# Nanobody side chains at the surface of YqfC

The target is sporulation protein YqfC from Clostridiaceae.

Target sequence: MANKFDIPREAIEKIPKITIIGDEELTIENHGGILSFTDNEIRVKTCLGKMILKGRNFEIAYLSETTITVSGVFISFNLERRGDVDE

Starting nanobody, numbered sequentially: DVQLVESGGGLVNPGGSLRLSCAASGRRFRYRDFGWFRQAPGKEREFVVAIYFDGKTYDAVSLEGRFTISRDNAKNTVYLQINSLRPEDTAVYYCASRPINVEEPVSYPEDYDYWGQGTLVTVSS

Here is the predicted structure of the unmutated complex.
């Protein structure tokens, strides 16, 4: 069974979903909020930790309580997991 | 790049009210925080009130809620409503804009990268 003991799938902790289209568009679903946003760095809170995107000319194309889409030149992605090992 | 232009300053009587406007140009109004600061003659610039990109506000406690900020994302404009004006409110009022950063207080002027030229509010004594 995909769900244990009659727990609805929606009750499972929502894991962030990251979709990257080439190097110019990125979407994060199920984020916990934007921590910071500059032209070259975006920090997003998630249940797994902080997601850090580095790049150039970043613009928010879409933002809701759970979804962010960013355009610009994407260079790198880093996840700082809560209580995790060194990267 | 954001350009900020304040308007609405002038001479008012004590106890009066005034609404300042801050027109923003550029591509990044919707996803930025905005603040109002003021500088009286011979004093340091001080924080008045800010509005986050999501519409939440934060005001200086010492100003007793007399200053209300709002934003109109469709018009790219930020407003400052000043009520119960006092002579000590006489100052140049500045609109400023900063990137989103929840880890730094919105009251820190160092985090604001764009500033208007200011509009003078004079409260007669």
């Amino acid at each position: 069974m995909a769900n244990k003991f009659d727990i609805p799938r929606e009750a499972i902790e929502k894991i962030p979903k990251i979709t990257i289209i080439g190097d110019e568009e990125l979407t994060i679903e199920n984020h916990g909020g934007i921590l910071s946003f500059t032209d070259n760095e975006i920090r997003v809170k998630t249940c797994l930790g902080k997601m850090i995107l580095k790049g150039r000319n970043f613009e928010i194309a879409y933002l809701s309580e759970t979804t962010i889409t960013v355009s610009g030149v994407f260079i790198s992605f880093n996840l700082e997991r809560r209580g995790d090992v060194d990267e | 790049d954001v350009q900020l232009v304040e308007s609405g300053g002038g001479l008012v009587n004590p106890g009066g009210s005034l609404r300042l406007s801050c027109a923003a140009s550029g591509r990044r109004f919707r996803y930025r925080d905005f603040g109002w600061f003021r500088q009286a003659p011979g004093k340091e610039r001080e924080f008045v009130v800010a509005i986050y990109f999501d519409g939440k506000t934060y005001d200086a406690v010492s100003l007793e809620g007399r200053f209300t900020i709002s934003r109109d994302n469709a018009k790219n404009t930020v407003y400052l409503q000043i009520n119960s004006l006092r002579p000590e409110d006489t100052a140049v009022y500045y609109c400023a804009s900063r990137p989103i950063n929840v880890e730094e207080p919105v009251s820190y002027p160092e985090d604001y990268d764009y500033w208007g030229q200011g509009t003078l509010v004079t409260v007669s004594s």

All structures and binding changes here are computed predictions, not measurements.

## CDR3 and the flanking loops

What does P99N do in the nanobody's CDR3? The starting design has no reliable pose, so P99 has no known contacts.

Result: Predicted affinity rises, and this candidate becomes the template for further swaps. N99 only grazes target F37 and T38, so the gain may come from freeing the backbone of proline's ring.

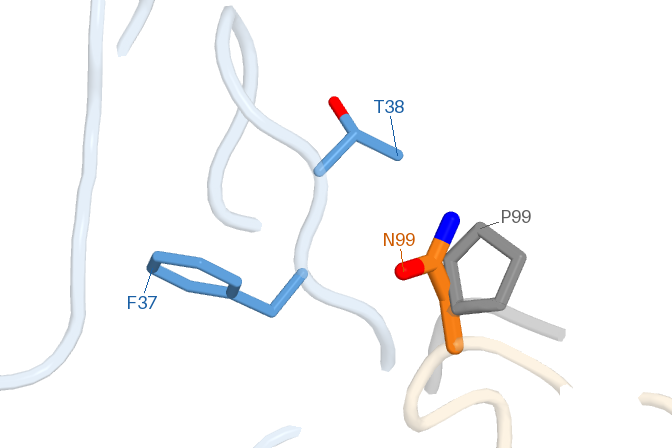
P99N beside target F37 and T38, with the old side chain gray, the new one orange and target residues blue. These views use one predicted model apiece and draw its polar contacts as dashes; a bond that most other predictions lack is treated as absent in the text.

How does F53Q/N101D fare? F53 in CDR2 rests on target L63, and N101 in CDR3 on target S36.

Result: Predicted affinity falls sharply, and no dependable pose remains. Losing an aromatic ring against leucine could be responsible, as could the added charge at 101.

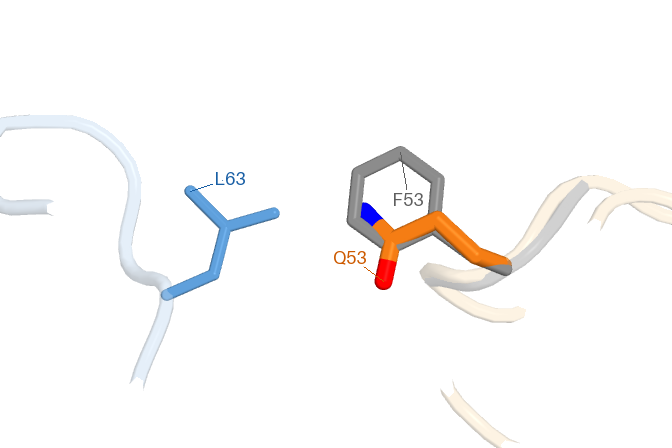
F53Q near target L63, with the candidate laid onto the template's pose.

What about R27G/Y31L/N99E? In CDR1, R27 forms a salt bridge with target E59 and Y31 packs against target I60 and L63, while N99 brushes target F37 and T38.

Result: The modelled interface deteriorates and the pose becomes uncertain. Glycine cannot make the salt bridge, but three simultaneous swaps leave the cause open.

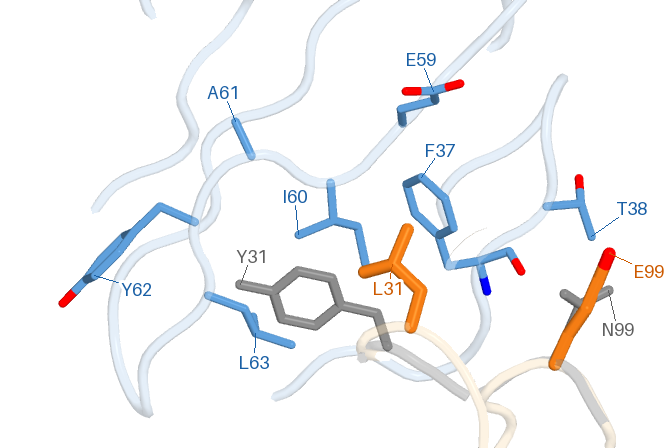
Y31L and N99E overlaid on the template's pose, near target F37, T38, I60 and L63.

Does I100D/V102I change the fit of CDR3? I100 makes a backbone-to-backbone hydrogen bond with target F37. V102 makes one with target L35 and also packs against it.

Result: The pair is predicted to be strongly deleterious, with no clear docking position. V102I is chemically mild, so a carboxylate near the hydrophobic F37 is the likelier problem, though neither swap is isolated.

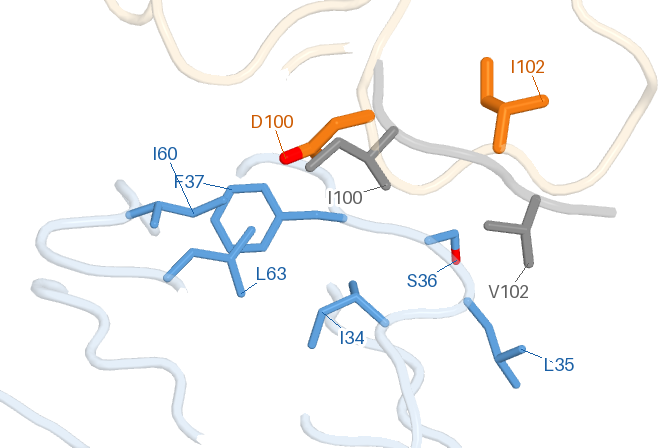
I100D and V102I overlaid on the template's pose, along target I34 to F37.

What happens with Y31I alone, replacing the tyrosine that lies against target I60 and L63?

Result: Predicted affinity decreases, and the nanobody cannot be placed with confidence. In this template, the smaller side chain may not reach the surface that the ring covers.

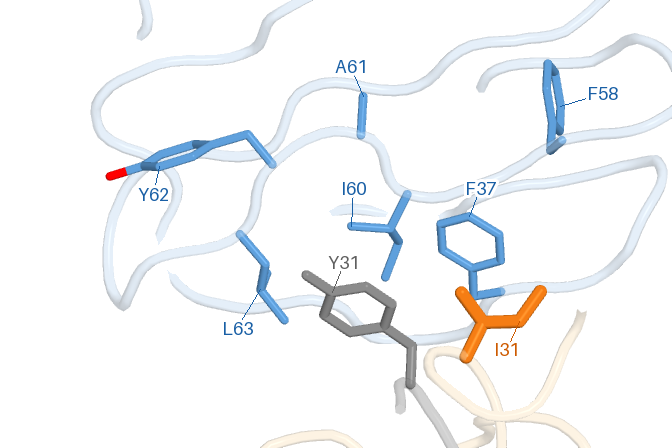
Y31I near target F37, I60, Y62 and L63.

How does V102P affect the position that packs on target L35 and hydrogen-bonds to its backbone?

Result: The modelled interface deteriorates severely, leaving no trustworthy pose. Proline lacks an amide hydrogen and restricts the backbone, which probably disrupts the pairing with the target's strand.

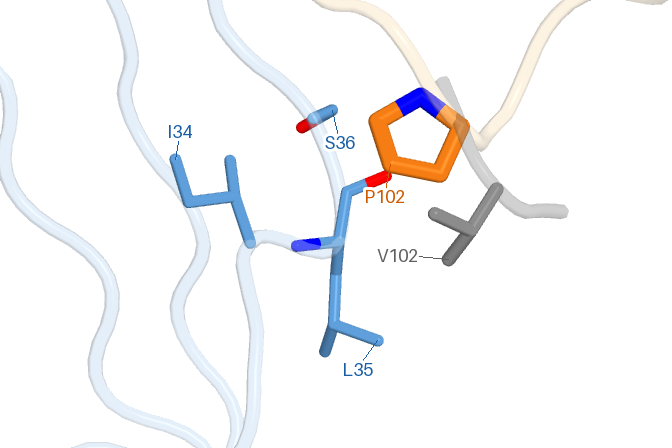
V102P beside target I34, L35 and S36.

## CDR1 and the target around E59

What follows from R27K/R28N/Y108E? R27 has its salt bridge to target E59, whereas R28 in CDR1 and Y108 in CDR3 make no lasting contact with the target.

Result: Predicted affinity increases, and all three swaps join N99 in the template. K27 packs against target E59, N28 lightly touches target E59 and I60, and E108 makes no steady contact. The nanobody's I100 also gains packing on target I34. A subtle reseating of the loops may explain the gain, which cannot be assigned to any one swap.

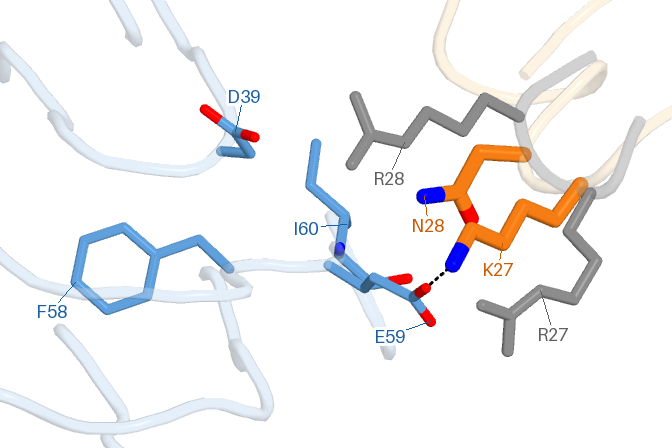
R27K and R28N near target D39, F58, E59 and I60.

## CDR3 along the target's L35–T38 strand

What is the effect of N101P/E103T? N101 sits against target S36, and E103 forms salt bridges with target R43 and K50.

Result: Predicted affinity falls steeply, and the pose is no longer defined. Proline could distort the segment between the two backbone-bonded residues, while threonine gives up the charge pairing.

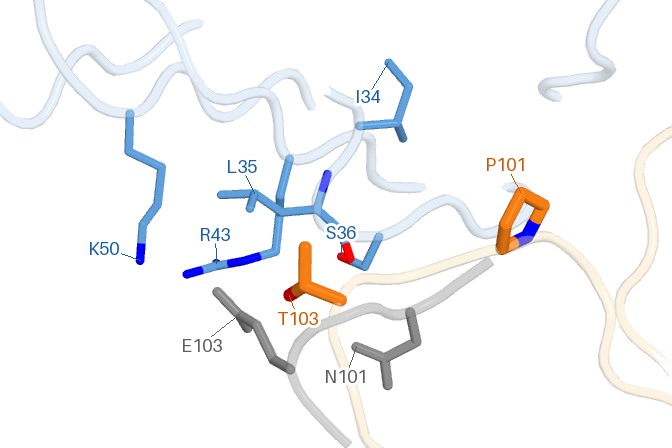
N101P and E103T overlaid on the template's pose, near target S36, R43 and K50.

How does I100T compare with the template, whose isoleucine packs on target I34 and pairs with the backbone of target F37?

Result: The swap is predicted to be deleterious and yields no settled pose. Threonine keeps the branched shape but is smaller and more polar, so it probably covers I34 less well.

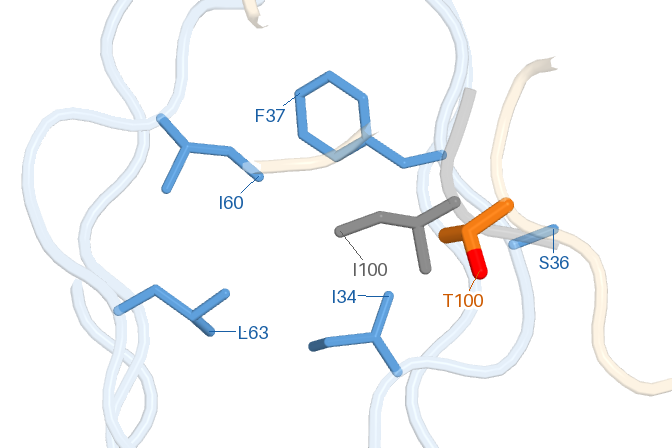
I100T among target I34, S36, F37, I60 and L63.

What does N99S do, given that N99 now packs against target F37?

Result: Predicted affinity decreases, with no credible pose. Serine may be too short to hold that contact, which suggests that asparagine offers more than the mere absence of proline.

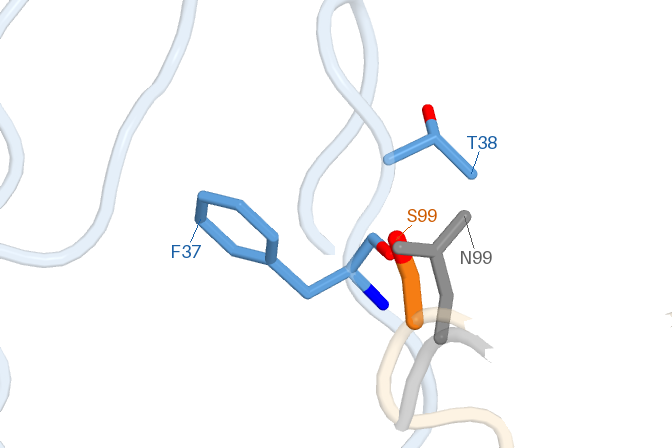
N99S next to target F37 and T38.

How does Y31A/I100S/V102E perform? Y31 now covers target I60, Y62 and L63. I100 and V102 pack on target I34 and L35 and bond to the backbone of target F37 and L35, respectively.

Result: The modelled interface deteriorates greatly, and placement becomes unreliable. Three nonpolar contacts are trimmed or made polar at once, which plausibly leaves too little hydrophobic surface to hold the target.

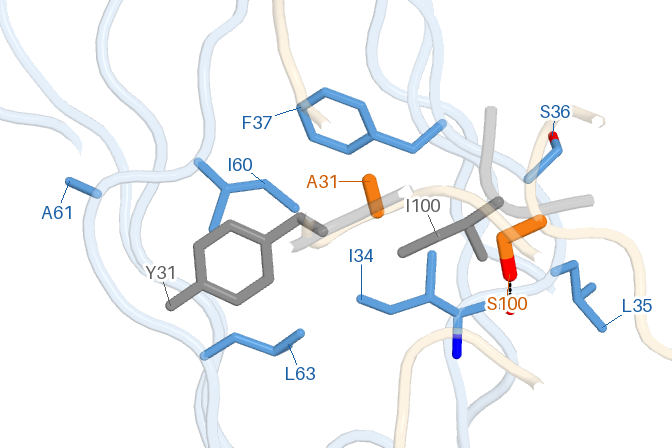
Y31A and I100S near target I34, F37, I60 and L63.

What comes of N101I, at the residue lying against target S36?

Result: Predicted affinity drops a long way, and no convincing pose emerges. A branched hydrocarbon may suit the small, polar serine less well than an amide does.

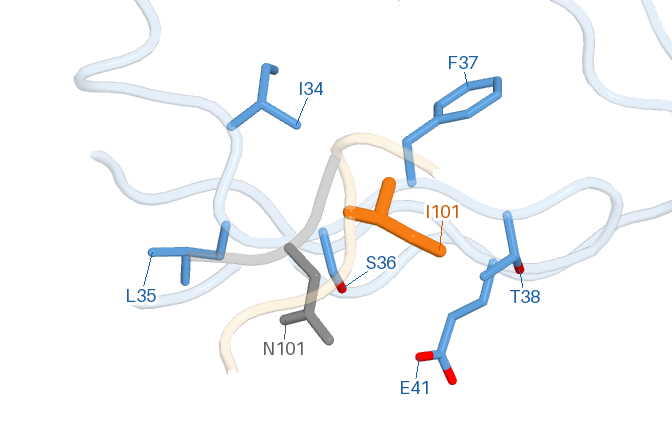
N101I overlaid on the template's pose, near target L35, S36, F37 and T38.

And V102P/Y112F? V102 holds target L35 through packing and a backbone bond, while Y112 in CDR3 has no persistent target contact.

Result: The combination is predicted to be highly deleterious, and its pose is unresolved. V102P alone has a similar effect in the earlier template, so the proline probably accounts for it.

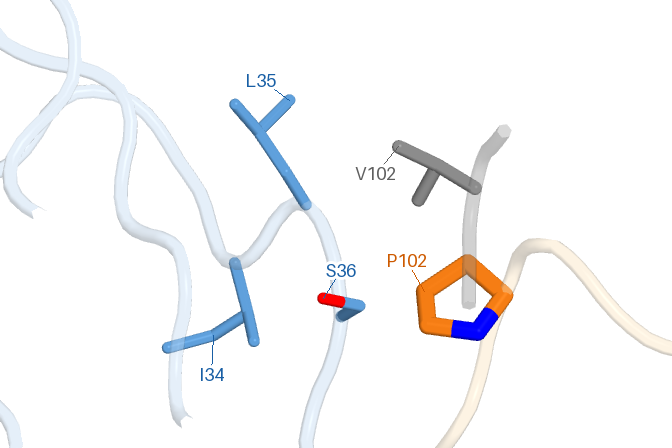
V102P against target I34, L35 and S36.

## The surface around target I34, I60 and L63

What does Y31I do in the template carrying K27, N28, N99 and E108, where the tyrosine contacts target I60, Y62 and L63?

Result: Predicted affinity rises substantially, and I31 is carried forward. The pose shifts, with I31 packing on target F37, I60 and L63. The nanobody's N28 gains hydrogen bonds to the backbone of target F58 and I60, and its F53 reaches target I34. In exchange, N99 loses its packing on target F37, N101 its packing on target S36, and E103 its salt bridge to target R43.

The same swap lowers predicted affinity before R27K/R28N/Y108E is present, so context matters. The compact isoleucine may let CDR1 settle where N28, absent from that earlier template, can bond to the target.

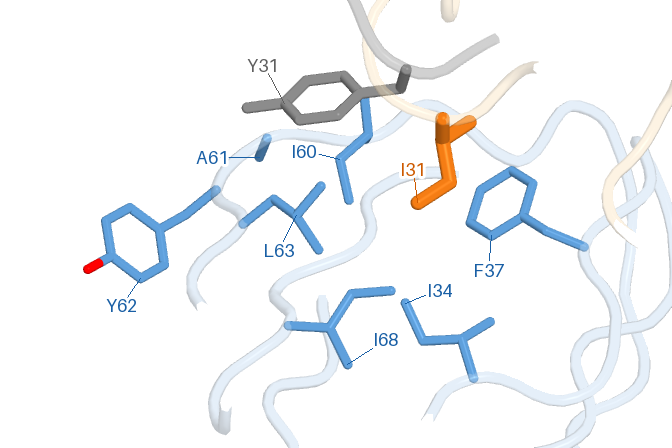
Y31I among target I34, F37, I60, Y62 and L63.

How does K27R/F53I/I100S turn out? K27 leans on target E59, and F53 on target I34 and L63. I100 now packs on target S36 and F37 and keeps its backbone bond to F37.

Result: Predicted affinity decreases markedly, and the pose cannot be trusted. Arginine retains the positive charge, so reduced packing at 53 and 100 seems the likelier cause, although the swaps are not separated.

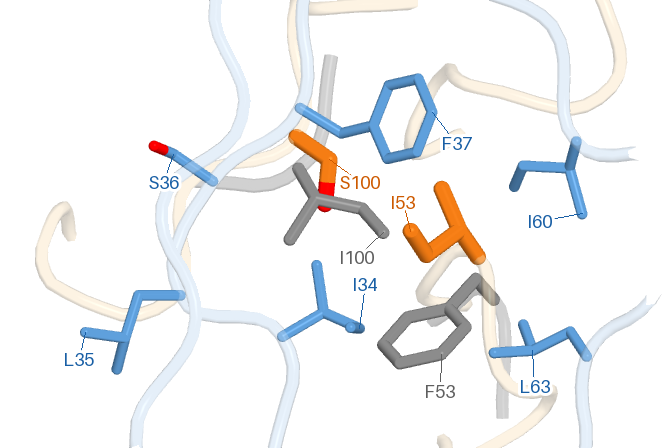
F53I and I100S near target I34, S36, F37 and L63.

What does I100H/N101Q bring? I100 lies against target S36 and F37 and bonds to the F37 backbone, while N101 only skims target L35 and S36.

Result: The modelled interface improves, and both swaps enter the template. H100 keeps the backbone bond to target F37, packs on target I34 and adds a hydrogen bond to the I34 backbone. Q101 packs on target S36, and the nanobody's I31 also reaches target I34. Histidine may supply bulk that serine and threonine lack, and glutamine a longer amide, but their contributions cannot be told apart.

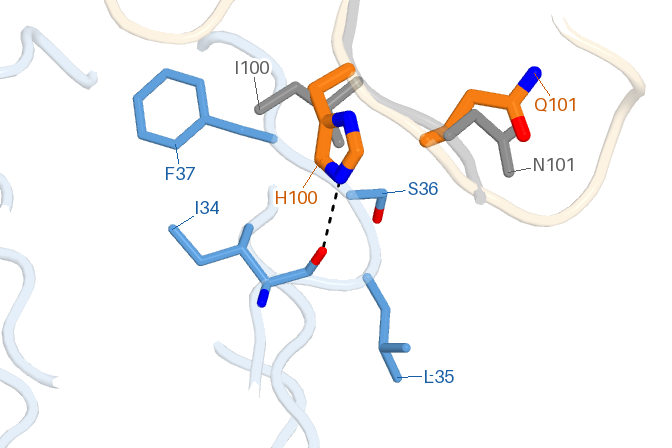
I100H and N101Q along target I34, L35, S36 and F37.

## What YqfC wants from a binder

The best design carries R27K/R28N/Y31I/P99N/I100H/N101Q/Y108E. Its predicted affinity is far above that of the starting nanobody, and its modelled interface is confident.

Final sequence: DVQLVESGGGLVNPGGSLRLSCAASGKNFRIRDFGWFRQAPGKEREFVVAIYFDGKTYDAVSLEGRFTISRDNAKNTVYLQINSLRPEDTAVYYCASRNHQVEEPVSEPEDYDYWGQGTLVTVSS

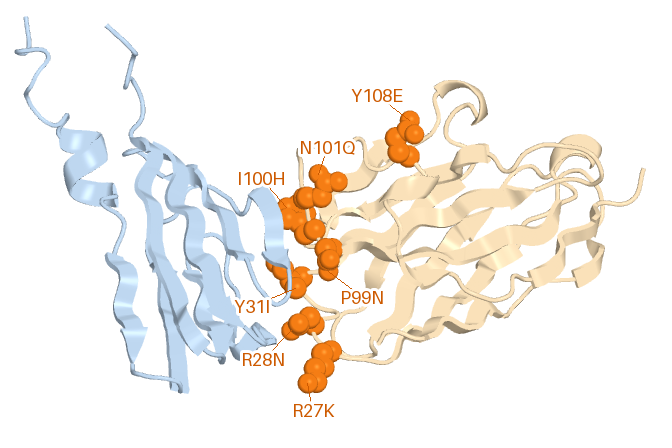
The whole final complex, with the target pale blue, the nanobody pale orange and side chains that differ from the start as orange spheres.

The predictions favor a CDR3 that runs along the target's L35–T38 strand, with backbone hydrogen bonds from H100 to target F37 and from V102 to target L35. Position 100 suits a sizeable side chain that can pack on target I34, and valine at 102 covers target L35. Neutral amides fit at 99 and 101, against target T38 and S36.

They also favor hydrophobic cover for target I34, F37, I60 and L63, supplied by the nanobody's I31 and F53. Nearby, K27 forms a salt bridge with target E59, and N28 bonds to the backbone of target F58 and I60. The preference for isoleucine at 31 appears only once K27, N28 and E108 are present.

On single-swap evidence, the predictions argue against proline at 99 or 102, serine at 99, threonine at 100 and isoleucine at 101. Acidic residues at 99–102, serine at 100, proline at 101 and replacement of F53 also look unfavorable, but are seen only alongside other swaps.